# Substitutions in a minibinder against an amidohydrolase-related protein

The target is an amidohydrolase-related domain-containing protein from Alphaproteobacteria.

Target sequence: MAVHSKGDGLYDGPIVDAHHHWWDTALGRHPWLKGQSGPVLGQSCLPHDYLRAATGYDLRASVHVEAGWDPDDPQGEIAWLDSLPRPEGIAARYVAYADLASPDVEATLAALARNKRVTGVRAIVSWHPDPSMSRVTERHLMMNTDWRAGLSCLEPLGFSLDLLMSPWQVDDACDLFASFPGIRFAINHCSSPFERSTEGMAAWAEGLKRLASAPNAFLKISDLVAYDPDWTEESLTTVARACLAAFGARRCMLGSDHPVATLHATFHQTYEHFRRVFSDLSQEEQLALFASNATEFYRVPSHPCEE

Starting minibinder: VKLESKDNKLYWVRIVDEEEFQELIDSGKLVKDEDGEWYLLEPKLGDQLQQVEIEVDDDGDVHIYVPVYIM

Backbone model:
Amino acid sequence: MAVHSKGDGLYDGPIVDAHHHWWDTALGRHPWLKGQSGPVLGQSCLPHDYLRAATGYDLRASVHVEAGWDPDDPQGEIAWLDSLPRPEGIAARYVAYADLASPDVEATLAALARNKRVTGVRAIVSWHPDPSMSRVTERHLMMNTDWRAGLSCLEPLGFSLDLLMSPWQVDDACDLFASFPGIRFAINHCSSPFERSTEGMAAWAEGLKRLASAPNAFLKISDLVAYDPDWTEESLTTVARACLAAFGARRCMLGSDHPVATLHATFHQTYEHFRRVFSDLSQEEQLALFASNATEFYRVPSHPCEE
Amino acid sequence: VKLESKDNKLYWVRIVDEEEFQELIDSGKLVKDEDGEWYLLEPKLGDQLQQVEIEVDDDGDVHIYVPVYIM
């Protein structure tokens, strides 16, 4: 299968999108979307919509991440995703939802593990000093005994953890990574650079270096625009280069966060910036960022028509 | 531009005065649809309209709330 080169000398190889979502607003199964309107959150994003947004790229595979489906029914999301017709490789693996602190967590994870596409789960632990901006009430949720007991159930299943955390939680995350060296962690969205002041960005960058000291921690370079409402080429480049400098080319993965990121940038704008900002890297390093790191981390199956 | 919360939702907030607000409306950069929803034309998105919320404070300044969702 051939993919047309864009002819600009920038990366034009295979892409594995490490982070996207689908939803159907007609189902009523995503509570956080209820009452939303507008061209992004008020409309469905189904496989056809996703592929249209990625037109012009060699999108070989993608990883679907839990999209705020009914939290009492994570199996329902997985079953729904399996029902959606799409090309081989698209949403090849799922990062599912599980409440790690639940007394039912072991049964929930065992049921999820029966699906061959499920490769891990996500925990949203992002805490903010302003409670109305926080995704959780517990700043130290990663230190919670029940939560950590639930996390320990991932390792026998071979599951990874996607971790949506905030800069105020770096100490806790470092402890977590050291305590569970047999679990692979994917830190979402550049580790949440919320605080855009000079001081906030410096603290965030120092936090990245600390997180990167753990060999089982990986970073998704994704959704940069959500934290940067006046984004420019330079401001996005500052974030992307800090992520690369801290984690290295072998421990970063690129993701679109489609469709949510399109509140602020198109799929095309996101990937064109990635192609430019990483263009000084070797071809092997670019292949790692755009494709092979996510393939290895999420265990994306090989396709017989490629290579 | 500052990150704020309003009604348990997260926003980037831009504050403009009444003259600037009217200029945005007059130029077509800020529009209200038939259902009463506000949209800001975002040049970076190639004329794509960003859904926003509008409030006028006691001093007459206009707060433009651009939703933030982190998924």

All structures and binding outcomes here are computational predictions, and none has been measured.

## p.Ser5Asn and p.Trp12Leu

With p.Ser5Asn and p.Trp12Leu, in the binder's first and second strands, the candidate ranks lower than the starting design. Ser5 hydrogen-bonds to target Ser132 and touches Met133, whereas asparagine only rests against Ser132. Trp12 lies against target Tyr227 and Pro229 and hydrogen-bonds to the Ala226 backbone. Leucine, smaller and without a side-chain donor, keeps only Pro229. Either loss could explain the decline, and neither substitution is kept.

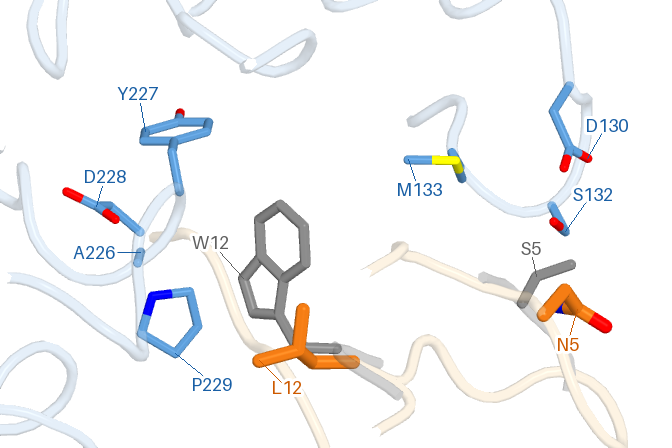
Binder substitutions p.Trp12Leu and p.Ser5Asn, with old side chains in gray, new ones in orange and target residues, including Ser132, Met133, Tyr227 and Pro229, in blue. The close-ups each come from a single predicted structure, whose polar contacts are dashed; the discussion ignores those that don't recur across predictions.

## p.Glu37Met

Introducing p.Glu37Met in the binder's fourth strand leaves the ranking about the same. The glutamate has no consistent contact with the target, and methionine only grazes target Ser37. The position seems too peripheral for a hydrophobic side chain to help, and the starting design stays.

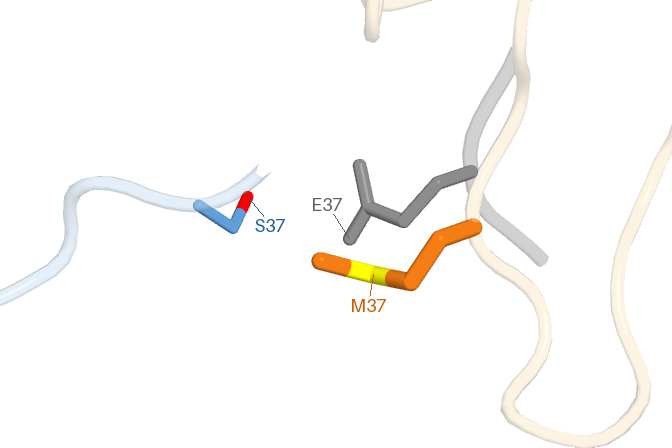
Binder substitution p.Glu37Met beside target Ser37.

## p.Arg14Lys

Computed binding is essentially unchanged by p.Arg14Lys, in the second strand. Arginine forms a salt bridge with target Asp230, while lysine keeps the charge but finds no stable partner. Binder Trp12 also loses touch with target Tyr227. The salt bridge therefore appears dispensable, at least while the positive charge remains. The substitution is not adopted.

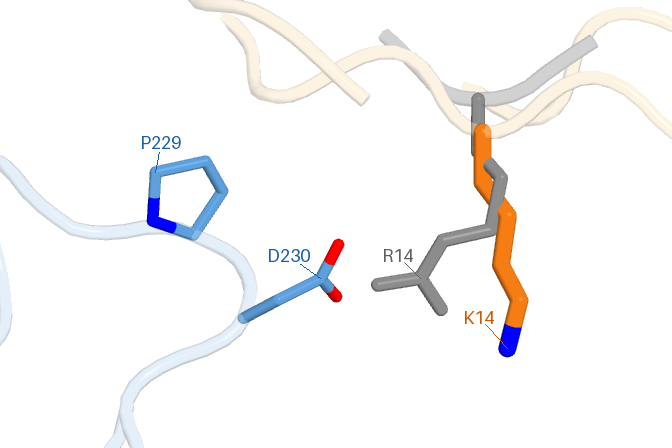
Binder substitution p.Arg14Lys with target Pro229 and Asp230.

## p.Lys44His

The loop substitution p.Lys44His improves the modelled interface. Lysine already lies against target Trp231 and hydrogen-bonds to its backbone, while its own main chain bonds to target Gln269. Histidine preserves all this and adds a hydrogen bond to the Trp231 side chain. A compact ring that can both donate and accept hydrogen bonds plausibly fits here better than a flexible amine.

Elsewhere, binder Ser5 gains a bond to target Asp130 and binder Glu42 meets target His264, though binder Gln50 loses its bond to the target Leu263 backbone. This candidate becomes the best design so far.

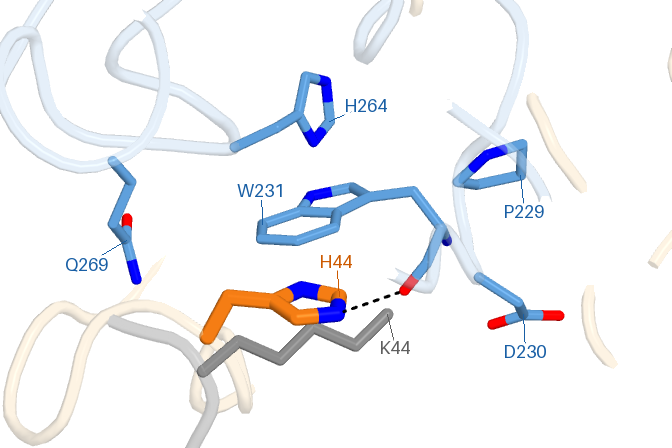
Binder substitution p.Lys44His among target Asp230, Trp231 and Gln269.

## p.Leu10Pro and p.Leu45Ile

Adding p.Leu10Pro in the second strand and p.Leu45Ile in the loop beside His44 sends computed binding up. Proline keeps the leucine's contact with target Met133 but gives up Phe194. Isoleucine retains target His264 and Ala265 and also reaches Thr266, while binder Val1 and His44 both settle against target Asp230. The branched isoleucine may seat this loop more snugly, but its contribution cannot be separated from the proline's. Both are carried forward.

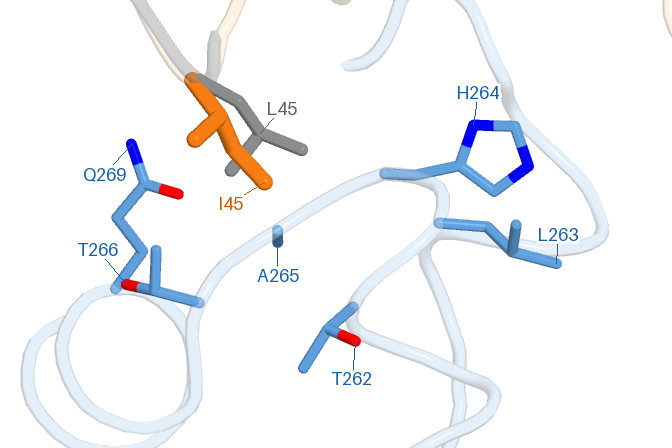
Binder substitution p.Leu45Ile with target His264, Ala265 and Thr266.

## p.Leu3Tyr and p.Ser5His

The first-strand pair p.Leu3Tyr and p.Ser5His ranks worse than the best design so far. Tyrosine covers the same target residues as leucine, Met133 and Phe194. Histidine keeps the serine's hydrogen bond to target Asp130 but trades the one to Ser132 for simple contact. Asparagine also lost that bond, which suggests that a small hydroxyl suits position 5, although neither replacement was made alone. The pair is dropped.

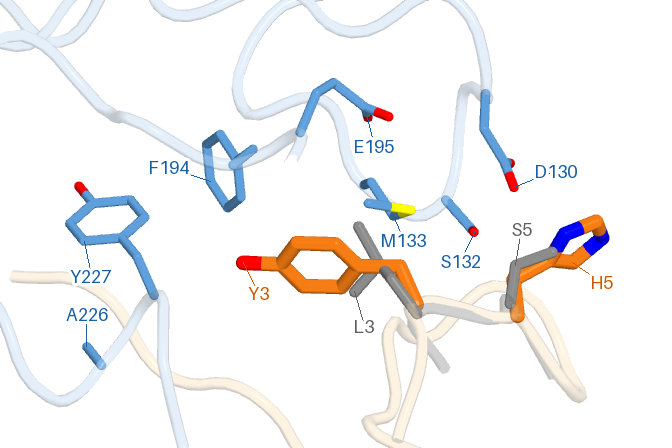
Binder substitutions p.Leu3Tyr and p.Ser5His near target Asp130, Ser132, Met133 and Phe194.

## p.His44Lys, p.Tyr69Ile and p.Met71Gln

When p.His44Lys is combined with p.Tyr69Ile and p.Met71Gln in the binder's C-terminal tail, the candidate ranks far lower. It cannot be placed reliably on the target, so only the old contacts can be read.

Tyr69 sits among target Trp32, Leu41 and Leu263 and hydrogen-bonds to Gln36. Met71 nestles against target His21, Trp32, Ala67 and Val260, its main chain bonding to His19, His21, Arg122 and His189. Since the starting design accommodates Lys44, suspicion falls mainly on the tail, which loses an aromatic ring and gains an amide in largely hydrophobic surroundings. None of these substitutions is kept.

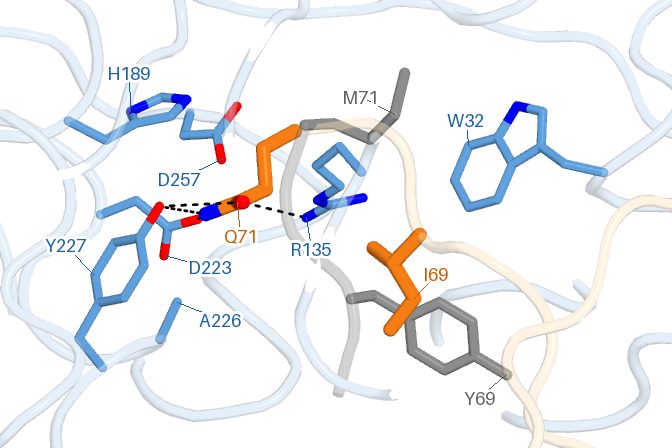
Binder substitutions p.Met71Gln and p.Tyr69Ile, with target residues including Trp32, Arg135, His189 and Tyr227.

## p.Trp12Glu and p.Arg14Tyr

The modelled interface deteriorates with p.Trp12Glu and p.Arg14Tyr, both in the second strand. Glutamate gives up the tryptophan's contacts with target Phe194 and Tyr227 and its bond to the Ala226 backbone. It still touches Pro229 but brings a negative charge close to target Asp230. Tyrosine replaces the salt bridge to that aspartate with a hydrogen bond and some packing. Losing the indole and adding repulsion is a likely cause, though the tyrosine may contribute. Both are discarded.

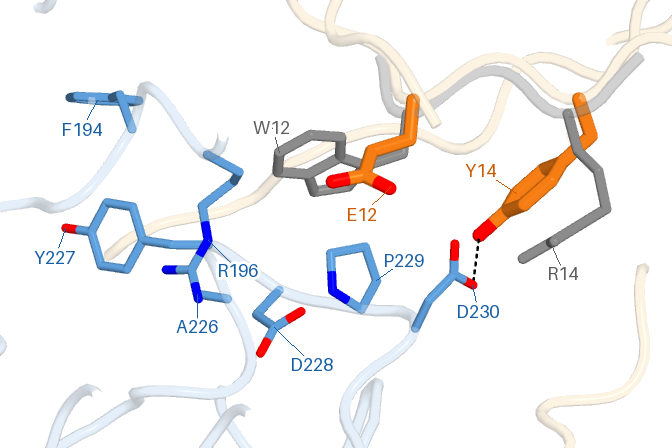
Binder substitutions p.Trp12Glu and p.Arg14Tyr facing target Phe194, Tyr227, Pro229 and Asp230.

## p.Met71Ile

At the C-terminus, p.Met71Ile makes no appreciable difference to computed binding. Isoleucine preserves the main-chain hydrogen bonds and the packing against target His21, Trp32 and Val260, missing only Ala67. The pocket seems to accept a hydrophobic side chain of another shape. With nothing gained, methionine stays.

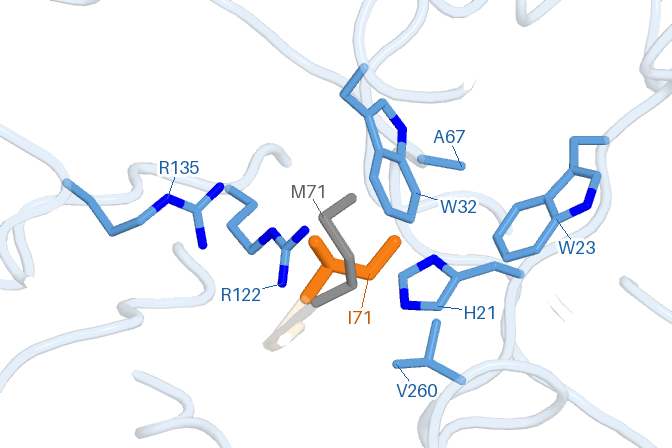
Binder substitution p.Met71Ile among target His21, Trp32, Ala67 and Val260.

## p.Asn8Gly, p.Tyr39Trp and p.Val66Leu

Together, p.Asn8Gly in a loop, p.Tyr39Trp in the fourth strand and p.Val66Leu in the seventh make a candidate that ranks higher. Glycine, like asparagine, only skims target Ser132. Tryptophan exchanges the tyrosine's hydrogen bond to target Ser37 for packing across Ser37 and Gly38. Leucine just reaches target Pro229 and His264, where valine had no lasting contact, and binder Ser5 regains target Met133.

Broader coverage by the larger side chains could help, as could an easier turn at glycine, but no single substitution can be credited. All are carried into the best design so far.

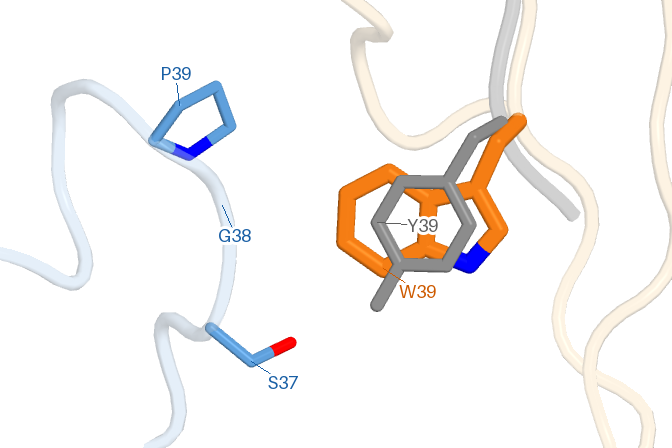
Binder substitution p.Tyr39Trp beside target Ser37, Gly38 and Pro39.

## p.Tyr69Phe

The ranking holds roughly level with p.Tyr69Phe in the tail. Without the hydroxyl, the hydrogen bond to target Gln36 disappears, but the ring still contacts Trp32, Gln36, Leu41 and Leu263. Packing thus appears to matter more here than the polar bond. Tyrosine is retained.

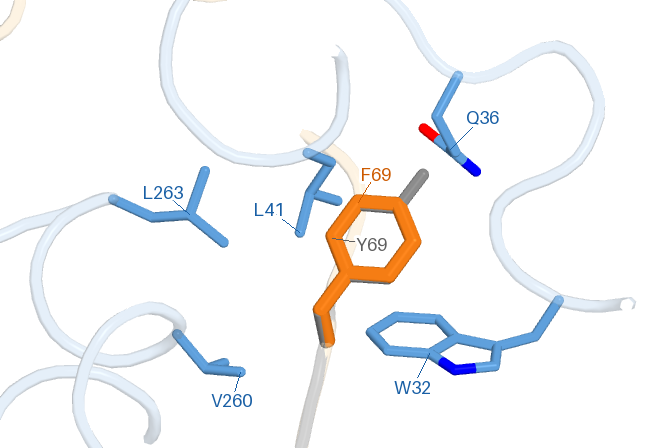
Binder substitution p.Tyr69Phe surrounded by target Trp32, Gln36, Leu41 and Leu263.

## p.Gly8Gln and p.His44Leu

Computed binding goes down sharply with the loop substitutions p.Gly8Gln and p.His44Leu. Glutamine brushes target Ser132 much as glycine does. Leucine keeps the packing on target Trp231 and the main-chain bond to Gln269, but it cannot make histidine's hydrogen bonds to Trp231 and no longer touches Asp230. Binder Glu42 also parts from target His264. The lost polar contacts are the most visible explanation, although replacing glycine could strain its loop. Neither substitution is taken up.

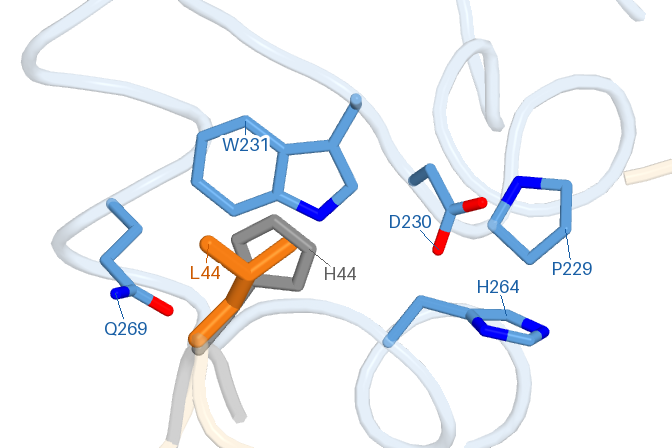
Binder substitution p.His44Leu with target Asp230, Trp231 and Gln269.

## p.Arg14Thr and p.His44Arg

The candidate carrying p.Arg14Thr and p.His44Arg ranks lower. Threonine loses both the positive charge and the salt bridge to target Asp230. Arginine at position 44 bonds to the backbones of target Pro229 and Trp231, yet lacks histidine's bond to the Trp231 side chain and its packing on Asp230. In this it resembles the original lysine, so flexible cations may be a poorer match than the ring, though the threonine could share the blame. The best design so far stands.

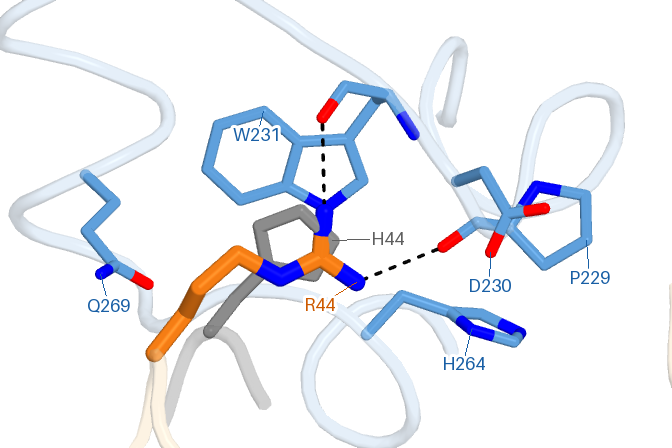
Binder substitution p.His44Arg near target Pro229, Asp230 and Trp231.

## p.His44Ala and p.Ile45Tyr

With the adjacent substitutions p.His44Ala and p.Ile45Tyr, the modelled interface deteriorates markedly. Alanine leaves only the main-chain bond to target Gln269. Tyrosine abandons the isoleucine's seat on target His264, Ala265 and Thr266, making only glancing contact with Trp231 and His264, perhaps because it is too bulky. Binder Gln48 also loses target Pro39. Most of this loop's contact surface goes at once, and the pair is set aside.

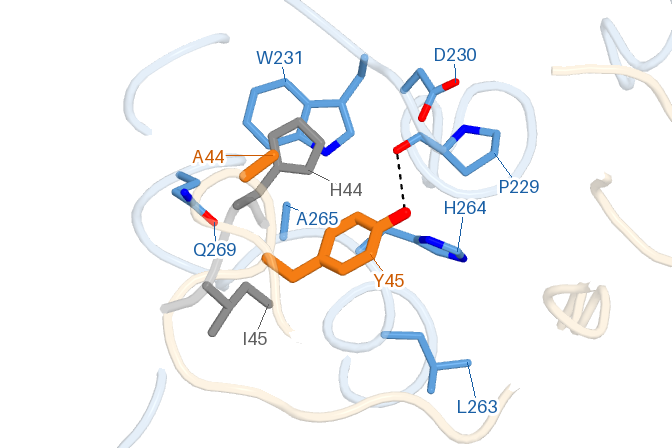
Binder substitutions p.His44Ala and p.Ile45Tyr with target Trp231, His264, Ala265 and Gln269.

## p.Gln50Asn, p.Leu66Gln and p.Met71Gln

Combining p.Gln50Asn in the fifth strand, p.Leu66Gln in the seventh and p.Met71Gln in the tail ranks far worse, and no dependable bound arrangement emerges. Gln50 has by now recovered its bond to the target Leu263 backbone, which the shorter asparagine might not reach. Leu66 has little target contact to lose, though a polar replacement could disturb the binder's fold. Both candidates with Gln71 lack a reliable placement, whereas Ile71 is tolerated. That points toward a need for hydrophobicity at the terminus, without isolating it. None is kept.

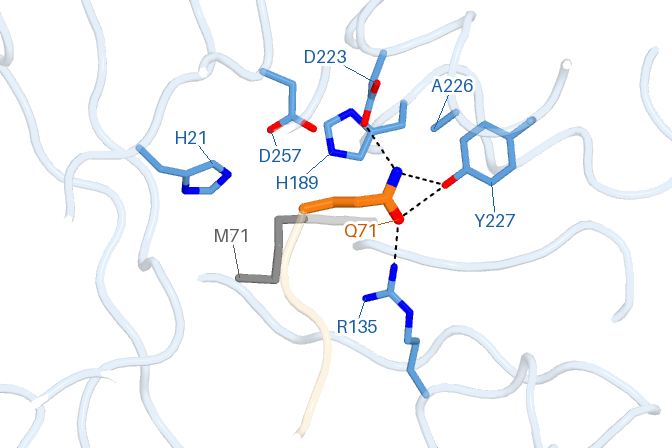
Binder substitution p.Met71Gln, with target residues including His21, Arg135, His189 and Asp257.

## p.Glu42Asp and p.Gln51Val

Computed binding goes down with p.Glu42Asp in a loop and p.Gln51Val in the fifth strand. Glutamate rests on target His264, while the shorter aspartate only grazes His264 and Leu263. Valine, like glutamine, scarcely meets target Ser37. Reduced reach at position 42 may matter, but such small contact changes do not fully explain the result. Both are left out.

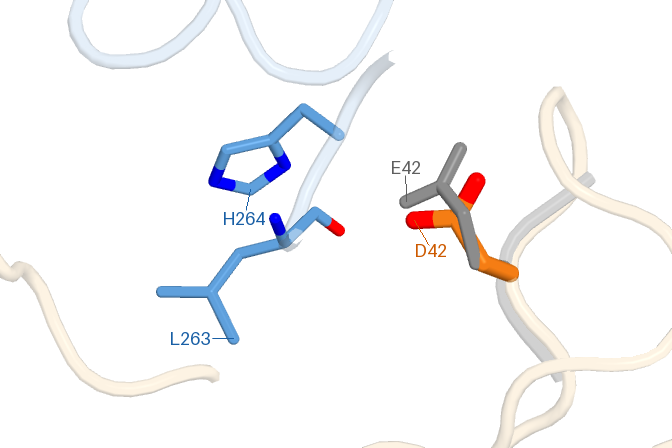
Binder substitution p.Glu42Asp beside target Leu263 and His264.

## The final design

The best design overall carries p.Asn8Gly, p.Leu10Pro, p.Tyr39Trp, p.Lys44His, p.Leu45Ile and p.Val66Leu. It ranks far higher than the starting design, and its interface is predicted with confidence.

Final sequence: VKLESKDGKPYWVRIVDEEEFQELIDSGKLVKDEDGEWWLLEPHIGDQLQQVEIEVDDDGDVHIYLPVYIM

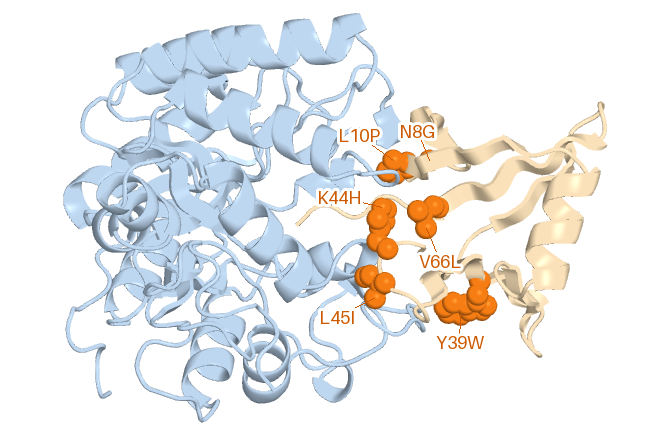
The whole final complex, with the target in pale blue, the binder in pale orange and the side chains that differ from the start as orange spheres.

## What this target wants from a binder

The predictions favor a hydrophobic tail with its main chain free to hydrogen-bond. An aromatic ring, tyrosine or phenylalanine, suits binder position 69, against target Trp32, Leu41 and Leu263. Binder Ile70 covers target Leu164, Phe194, Ala226 and Tyr227. Methionine or isoleucine suits position 71, whose main chain engages target His19, His21, Arg122 and His189.

In the binder's central loop, they favor histidine at position 44, where it both packs and hydrogen-bonds against target Trp231. This is the only gain traced to a single substitution. Beside it, they lean toward an aliphatic residue such as isoleucine at 45 and the reach of glutamate at 42, both against target His264.

On the first two strands, the models prefer a small hydroxyl at position 5 for target Asp130 and Ser132, and tryptophan at 12 for target Ala226, Tyr227 and Pro229. Arginine and lysine serve about equally at 14. Gly8, Pro10, Trp39 and Leu66 are supported only as members of their combinations.

The changes to avoid, all inferred from combined substitutions, are glutamine at the C-terminus, nonpolar residues at 44, a bulky ring at 45, larger side chains at 5, and losing the indole at 12, especially for an acid next to target Asp230.